# Mutational analysis of a minibinder against a Caballeronia DUF6471 protein

The target is a DUF6471 domain-containing protein from Caballeronia, possibly a single domain of it: MTDAERAWADLASRVARVALTRKDISYAALVEALATIGIAESERAIVSRVSRGTLRLSMLLQILSVGGNRLPRLWLQAFTAVDDWPSAAQAVIRAELSQRSDAVGPPIVTTKELAHRLQSFGAPVTLPTLSAHVASGTMPLALFLQCITALNSRSLDDFIDFEDLLAVAQSKK

The starting design is an 82-residue minibinder: SSNKLGPIILVQSDEDTPLVIVKANLETLKILKDYLEERVGGDVEIEIIPDSNLLIVKVKDFEQQDRVFSLLQEKLVEIQKQ

Modelled complex:
Amino acid sequence: MTDAERAWADLASRVARVALTRKDISYAALVEALATIGIAESERAIVSRVSRGTLRLSMLLQILSVGGNRLPRLWLQAFTAVDDWPSAAQAVIRAELSQRSDAVGPPIVTTKELAHRLQSFGAPVTLPTLSAHVASGTMPLALFLQCITALNSRSLDDFIDFEDLLAVAQSKK
Amino acid sequence: SSNKLGPIILVQSDEDTPLVIVKANLETLKILKDYLEERVGGDVEIEIIPDSNLLIVKVKDFEQQDRVFSLLQEKLVEIQKQ
Repeated sequence: MTDAERAWADLASRVARVALTRKDISYAALVEALATIGIAESERAIVSRVSRGTLRLSMLLQILSVGGNRLPRLWLQAFTAVDDWPSAAQAVIRAELSQRSDAVGPPIVTTKELAHRLQSFGAPVTLPTLSAHVASGTMPLALFLQCITALNSRSLDDFIDFEDLLAVAQSKK
Repeated sequence: SSNKLGPIILVQSDEDTPLVIVKANLETLKILKDYLEERVGGDVEIEIIPDSNLLIVKVKDFEQQDRVFSLLQEKLVEIQKQ
């Protein structure tokens, strides 16, 4: 694991822990809450993924949902159209890519353009790898944080300062 | 592990139209609607959209939003234990 990969994983860990702490949710309570929505995960696996920052975006969405965390309108509409967690993650990623500039006419940020922006962060993700994650809805939260940083998205402002995301993106090792 | 979206409660952050949305099968939604009507009655607007398997609760503020979420979550847990 490179220093850059570790830094993004640390931010992913913080986002997940803030989501839990703001709602006073213990890991034991999280296991029970996930079970009520049909997600069977061991406490040990959850603790490991959250502490290491290796959880998927879909797991963050599950945490936010069971805790009653307020979601952006952009993400909420994505949830109402899908029937599984990979599709929910995919819909959130696509919603972030389609965010409009307030300038005249909306830019559409392609997966190719996003991959190009991520390379300027010194992140090793390739276009094929990024495209596979978007298509499958299996994106790691750490990669999603890189994506929203490159998109200048404020969707996670309740959980992490955007300046902290920028600081990691601008750090080269 | 299950990838299917089970019954879920979603909470909207936008203050202009604060909502609580439940996605679940229609039988569950009818139980939740009746439960909410008993607890909060005329304080909220409640609508089931059967073609989309959604229950939509329009609330006036974030305090009411949190109360509605808690009531729905509590009842949903009760339903799932049966």

The site is a patch of target helices and loops. The binder's first strand runs along the target's G68, R70 and L71, pairing backbone to backbone with L71, and lays side chains against the target's L76 and F79. Its N-terminal loop meets target residues V82 to P86, and its second helix reaches the target's T36, G67, G68 and R70.

However reasonable they seem, all structures and binding effects here are computed, not measured. Each trial modifies the current lead, initially the starting design, and is compared with it. Residues belong to the binder unless assigned to the target.

## 1. L5->F/V11->K/S13->A

This combination is predicted to be very harmful. L5 packs against target V82 to W85, whereas F5 touches only target D83 and loses its backbone hydrogen bond there. K11 gains a hydrogen bond to target G68 but brings positive charge near target K23 and R70, a plausible source of repulsion. A13 gives up a side-chain hydrogen bond to target L71.

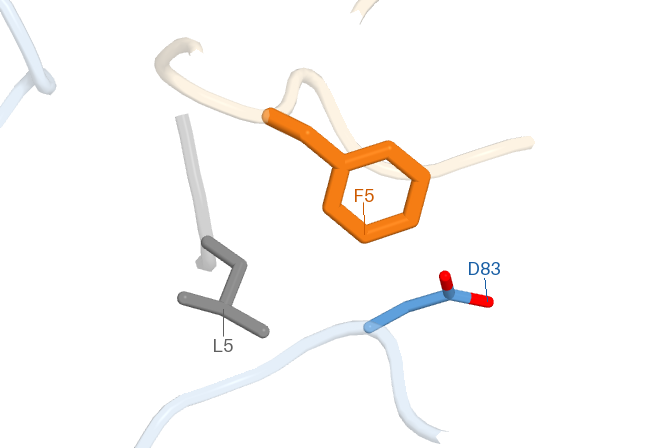
L5->F beside target D83, with the old binder laid onto the new pose (old side chain gray, new orange, target residues blue). Throughout, dashed lines are the polar contacts of just the one model drawn; some don't hold up in repeat predictions, and the text doesn't count them.

## 2. L10->T

The calculation strongly disfavors this mutation. L10, in the first strand, rests on target L76 and F79, and a shorter, polar threonine probably covers that hydrophobic surface poorly. The variant has no reliable pose from which to read new contacts.

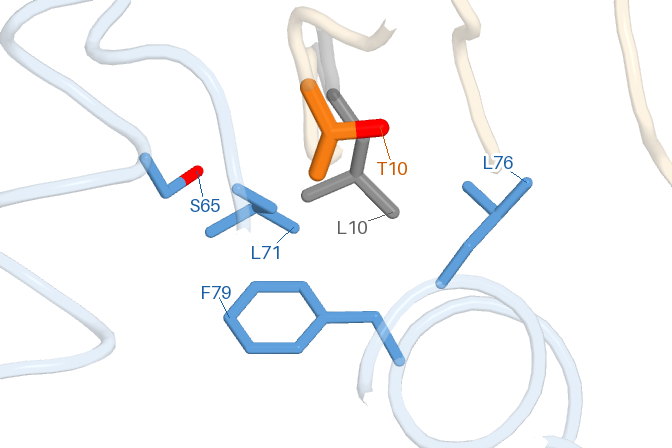
L10->T with target S65, L71, L76 and F79.

## 3. S13->A

On its own, S13->A is predicted to be harmless, though no improvement, and the lead stays. Alanine loses the hydroxyl's hydrogen bond to target L71 but keeps the backbone pairing and the packing on target R70. The hydroxyl appears dispensable, which points to the other mutations as the problem in trial 1.

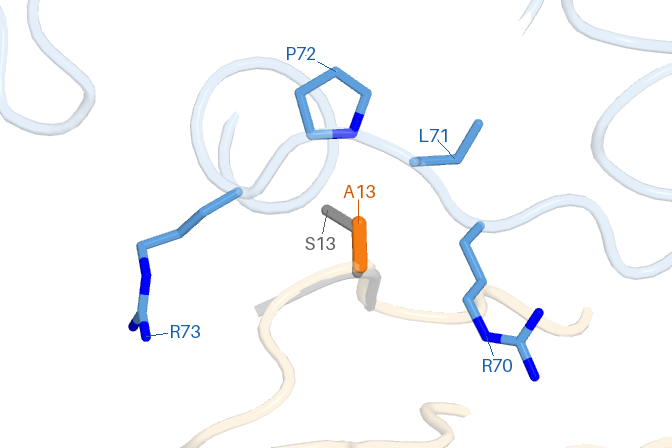
S13->A with target R70, L71, P72 and R73.

## 4. L10->T/S13->A/T17->D

These mutations are disfavored by the calculation. T10 touches target L71 and F79 but leaves target L76, while A13 keeps its backbone pairing. In the following loop, T17 only grazes target R73, and D17 forms a salt bridge with it. That bridge may explain why the penalty is milder than for L10->T alone.

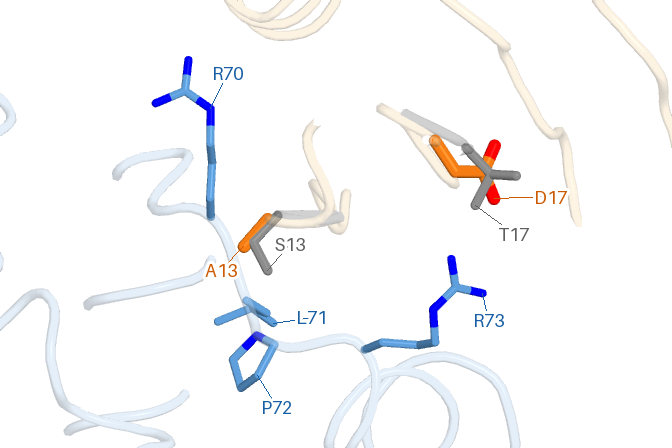
S13->A and T17->D with target R70, L71, P72 and R73.

## 5. L5->F/Q12->I/Q73->R

This set is predicted to be helpful and becomes the current lead. F5 keeps the leucine's contacts and adds target F79 and A88. I12 adds target L71 to the glutamine's contacts with target R73 and L76. In the second helix, Q73 scarcely reaches target V66, whereas R73 packs on target A33 and T36 and hydrogen-bonds to the latter. Broader hydrophobic contact and the arginine's reach could both contribute, but no mutation can be credited individually. Since F5 also appears in trial 1, its effect may depend on its neighbors.

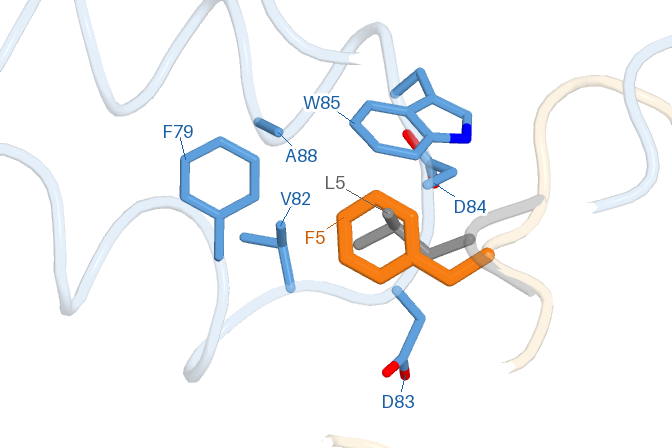
L5->F with target F79, V82, D83, D84, W85 and A88.

## 6. F5->L/V11->T/I12->Q

The calculation disfavors this partial reversal. L5 loses target F79 and A88, and Q12 loses target L71. T11 trades packing on target G68 for hydrogen bonds to the backbone of target G68 and N69. The new polar contacts do not appear to repay the lost packing, although the three effects cannot be separated.

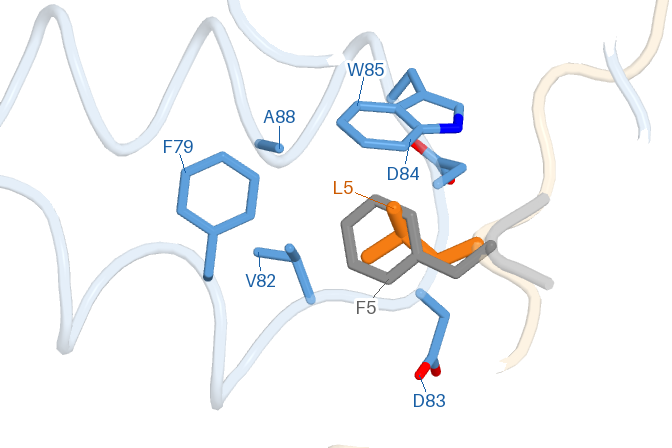
F5->L with target F79, V82, D83, D84, W85 and A88.

## 7. S2->N/N3->G/S13->A

Together these are predicted to be harmless, leaving the lead unchanged. S2 has only glancing contacts, and N2 has no persistent ones. G3 loses packing on target P86 but keeps the backbone hydrogen bond to target W85, as A13 does with target L71. These side chains seem to contribute little.

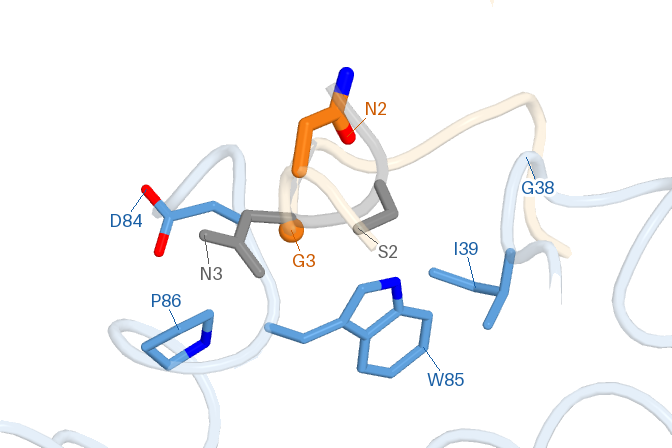
S2->N and N3->G with target G38, I39, D84, W85 and P86.

## 8. D14->N

This mutation is favored by the calculation and is carried forward into the current lead. Removing the loop residue's charge sacrifices a salt bridge with target R73, and the pose shifts. N14 now packs on target R70 and pairs with the backbone of target L71, a role previously held by residue 13.

The strand has in effect slid along the site. I12 moves onto target G68 to R70, V11 onto target L71 and F79, and I9 onto target F79, V82, D84 and W85. I8 gains backbone hydrogen bonds with target I37 and W85, while N3 and F5 lose theirs with target W85 and D83. The benefit probably comes from this new register, which the aspartate's salt bridge may have opposed.

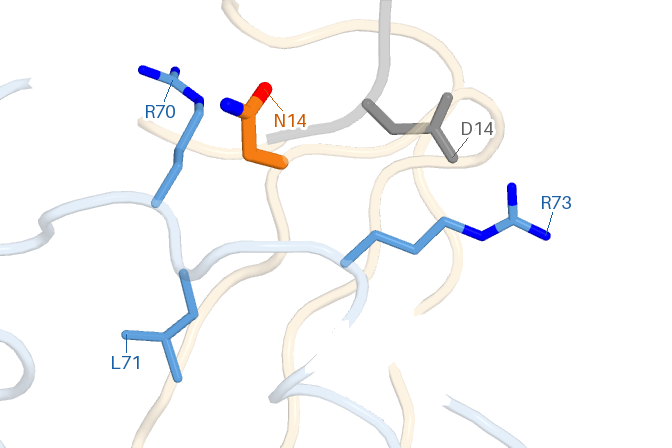
D14->N with target R70, L71 and R73.

## 9. I8->L

Although conservative, this mutation is predicted to be harmful. I8, just before the first strand, packs on target I37 and makes backbone hydrogen bonds with target I37 and W85. In a shifted pose, L8 merely packs on target W85, and I9 loses target V82, D84 and W85. Isoleucine's β-branched shape may help hold the backbone extended.

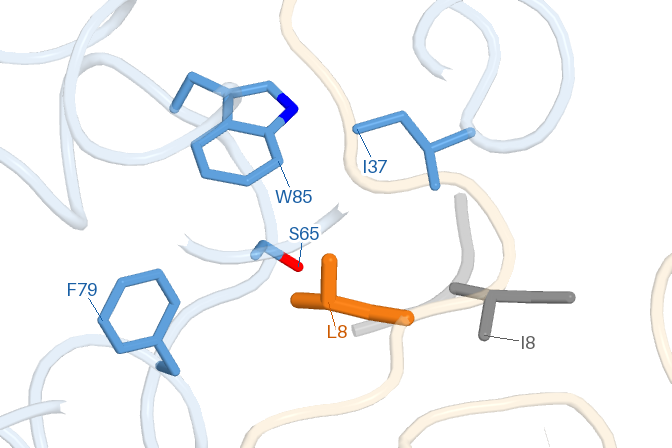
I8->L with target I37, S65, F79 and W85, the old binder laid onto the new pose.

## 10. I8->Y/V11->L/I12->Y

The calculation strongly disfavors these enlargements. Y8 loses all stable contact, L11 leaves target F79 and only brushes target L71, and Y12 loses both the packing on target G68 to R70 and the backbone pairing with target L71. The pose shifts, suggesting that the closely fitted strand cannot accommodate this much bulk.

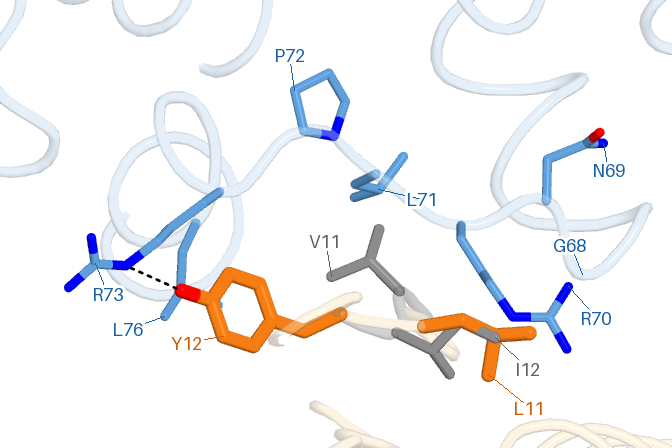
V11->L and I12->Y with target G68 to R73 and L76.

## 11. I8->V/L54->F/R73->Y

This trio is predicted to be very harmful. V8 retains the isoleucine's contacts with target I37 but loses the hydrogen bond to target W85. F54, in the fourth strand, packs on target T80 as leucine does. Y73 packs on target A33 and T36 without the arginine's hydrogen bond to target T36. The lost bonds may matter, but these modest changes do not fully explain so large a penalty.

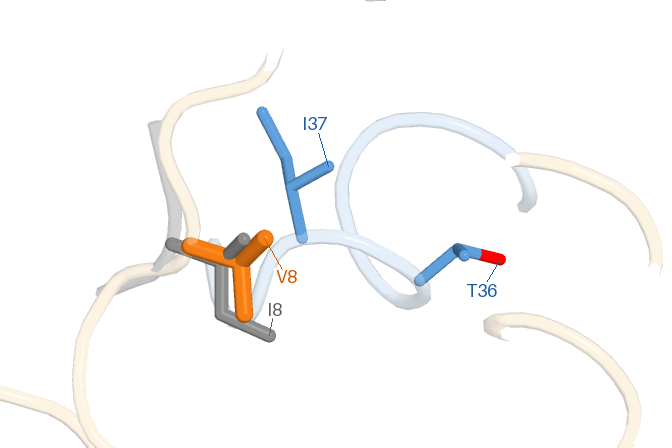
I8->V with target T36 and I37.

## 12. F69->L

Removing this ring is strongly disfavored by the calculation. F69, in the second helix, lies across target S65, V66, G67 and G68, where the glycines expose a backbone surface suited to a flat aromatic group. L69 hardly reaches target G68. The pose shifts and I8 loses its backbone hydrogen bonds, so the ring probably helps seat the whole binder.

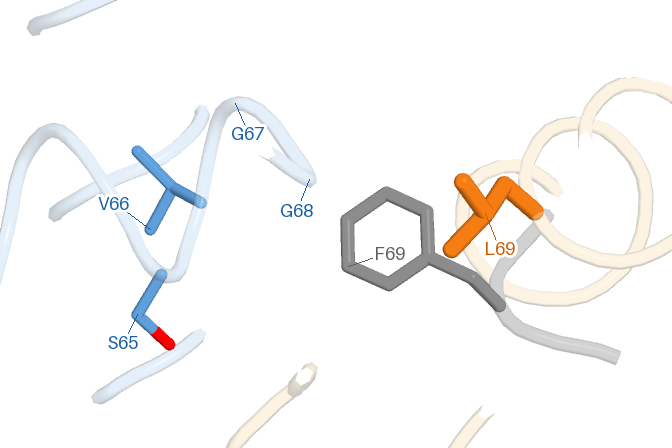
F69->L with target S65, V66, G67 and G68.

## 13. N14->Q

The longer amide is predicted to be harmless, and the lead keeps N14. Glutamine preserves both the packing on target R70 and the backbone pairing with target L71. Together with trial 8, this suggests that neutrality matters more here than exact length.

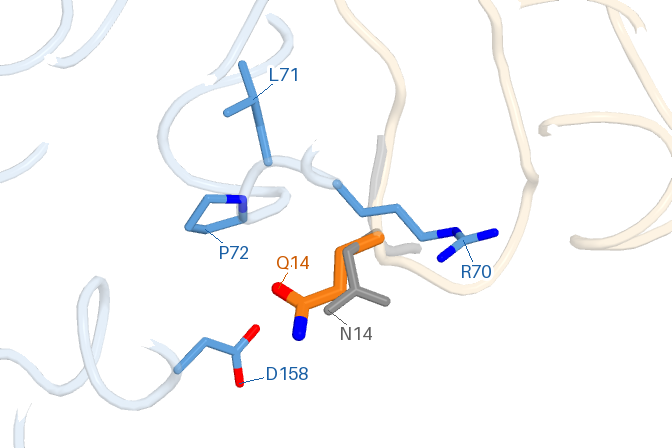
N14->Q with target R70, L71, P72 and D158.

## 14. P7->R

This loop mutation is predicted to be very harmful. P7 packs on target D84, and R7 touches both target D83 and D84 without forming a salt bridge. Meanwhile I8 loses its backbone hydrogen bonds and I9 leaves target V82. Proline's rigidity may be what positions these neighbors.

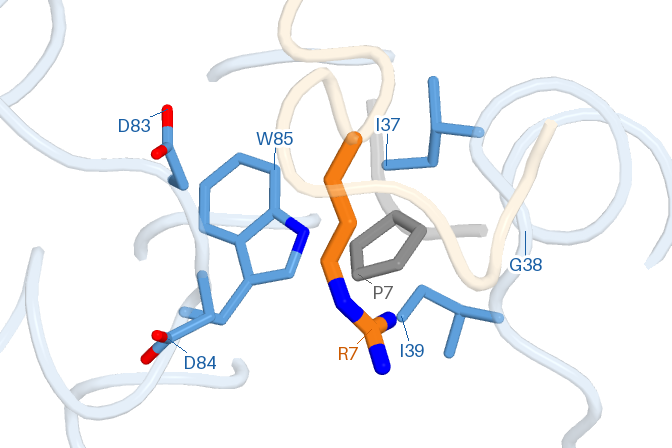
P7->R with target I37, G38, I39, D83, D84 and W85.

## 15. I9->V/I21->K/F62->Y

The calculation strongly disfavors this set. In a shifted pose, V9 abandons the isoleucine's patch on target F79, V82, D84 and W85, and just grazes target S65. K21, in the second strand, still touches target L76 but places a charge by a hydrophobic residue. Y62 keeps the phenylalanine's contacts with target R70. Lost packing at position 9 is a plausible cause, though not an isolated one.

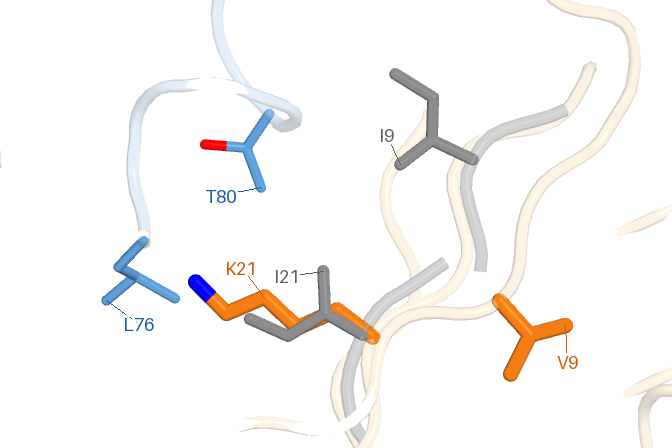
I9->V and I21->K with target L76 and T80, the old binder laid onto the new pose.

## 16. K23->Q/F62->S/D66->W

These mutations are predicted to be very harmful. Q23, in the second strand, exchanges the lysine's salt bridge to target D83 and contacts with target T80 for a hydrogen bond to target F79. In the second helix, S62 loses contact with target R70, and W66 gives up the salt bridge to it, packing on target K23 instead. The pose shifts, probably because charge pairing is lost on both sides of the strand.

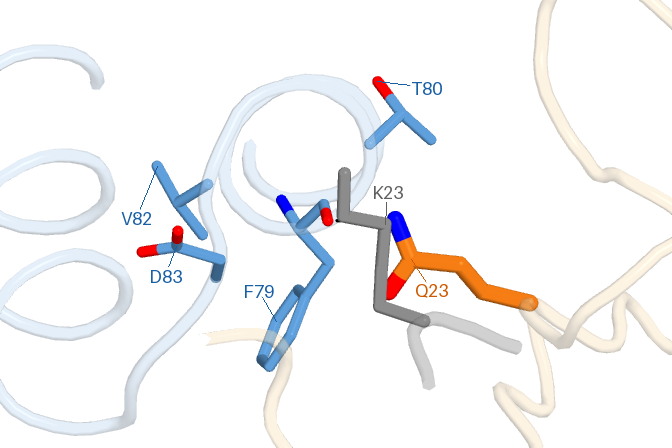
K23->Q with target F79, T80, V82 and D83.

## 17. S13->Y/E15->H/D66->E

This combination is strongly disfavored by the calculation. S13 packs on target L76, whereas Y13 moves to target R70 and L71, much as in the earlier register. H15 loses the glutamate's contact with target R73, and E66 pairs with target K23 instead of target R70. I8 again loses its backbone hydrogen bonds. The displaced pose may explain the penalty, but which mutation drives it is unclear.

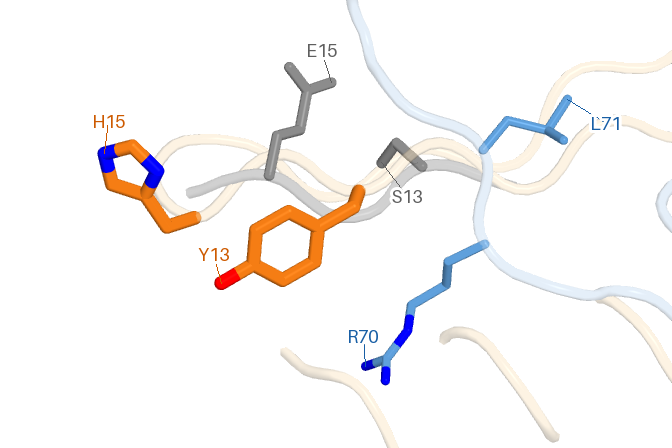
S13->Y and E15->H with target R70 and L71, the old binder laid onto the new pose.

## 18. V11->W

Tryptophan here is predicted to be very harmful. It keeps the valine's contacts with target L71 and F79 and adds target L76 and T80. However, I8 loses its hydrogen bond to target W85, I9 leaves target V82, and K23 stops packing on target T80. The large ring seems to gain contact by displacing its neighbors.

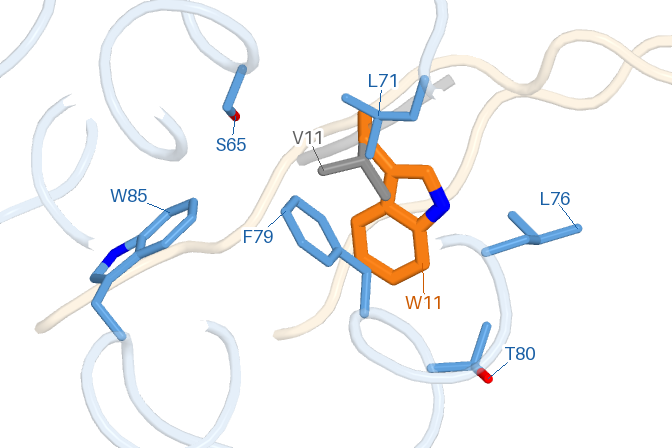
V11->W with target S65, L71, L76, F79, T80 and W85.

## The final design and what the target prefers

The best design is the lead from trial 8, which carries L5->F/Q12->I/D14->N/Q73->R. It is strongly favored over the start by the calculation, and its interface is modelled with confidence.

Its sequence is: SSNKFGPIILVISNEDTPLVIVKANLETLKILKDYLEERVGGDVEIEIIPDSNLLIVKVKDFEQQDRVFSLLREKLVEIQKQ

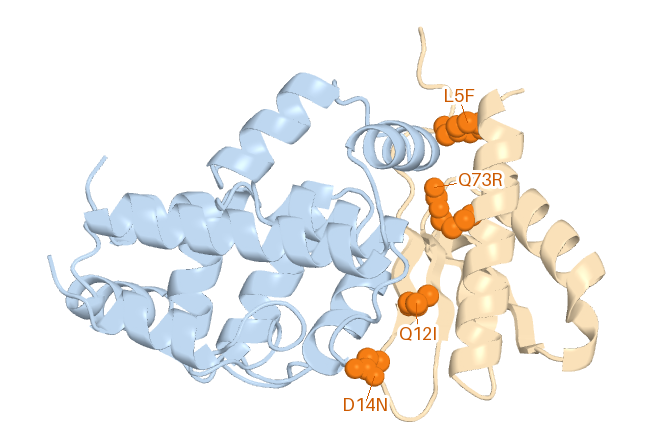
The final complex, with the target pale blue, the binder pale orange and side chains that differ from the start as orange spheres.

The predictions favor a closely fitted strand held by backbone hydrogen bonds: I8 to target I37 and W85, L10 to target S65, and I12 and N14 to target L71. They favor proline at 7, isoleucine at 8, a flat aromatic at 69 against target S65 to G68, and a neutral amide at 14. Compact hydrophobic side chains suit positions 9, 11 and 12, with I9 and V11 covering target F79. Leucine is preferred to threonine at 10, though this is tested only in the starting design.

Around this core, the predictions support keeping K23 opposite target D83, F62 and D66 against target R70, and R73 at target T36, although these are varied only in combination. Positions 2, 3 and 13 tolerate the small substitutions tried before the register shift.

The predictions argue against bulk along the strand, a flexible replacement for P7, and aspartate at 14. An added contact or salt bridge is not expected to help if it costs the strand its register or its backbone hydrogen bonds.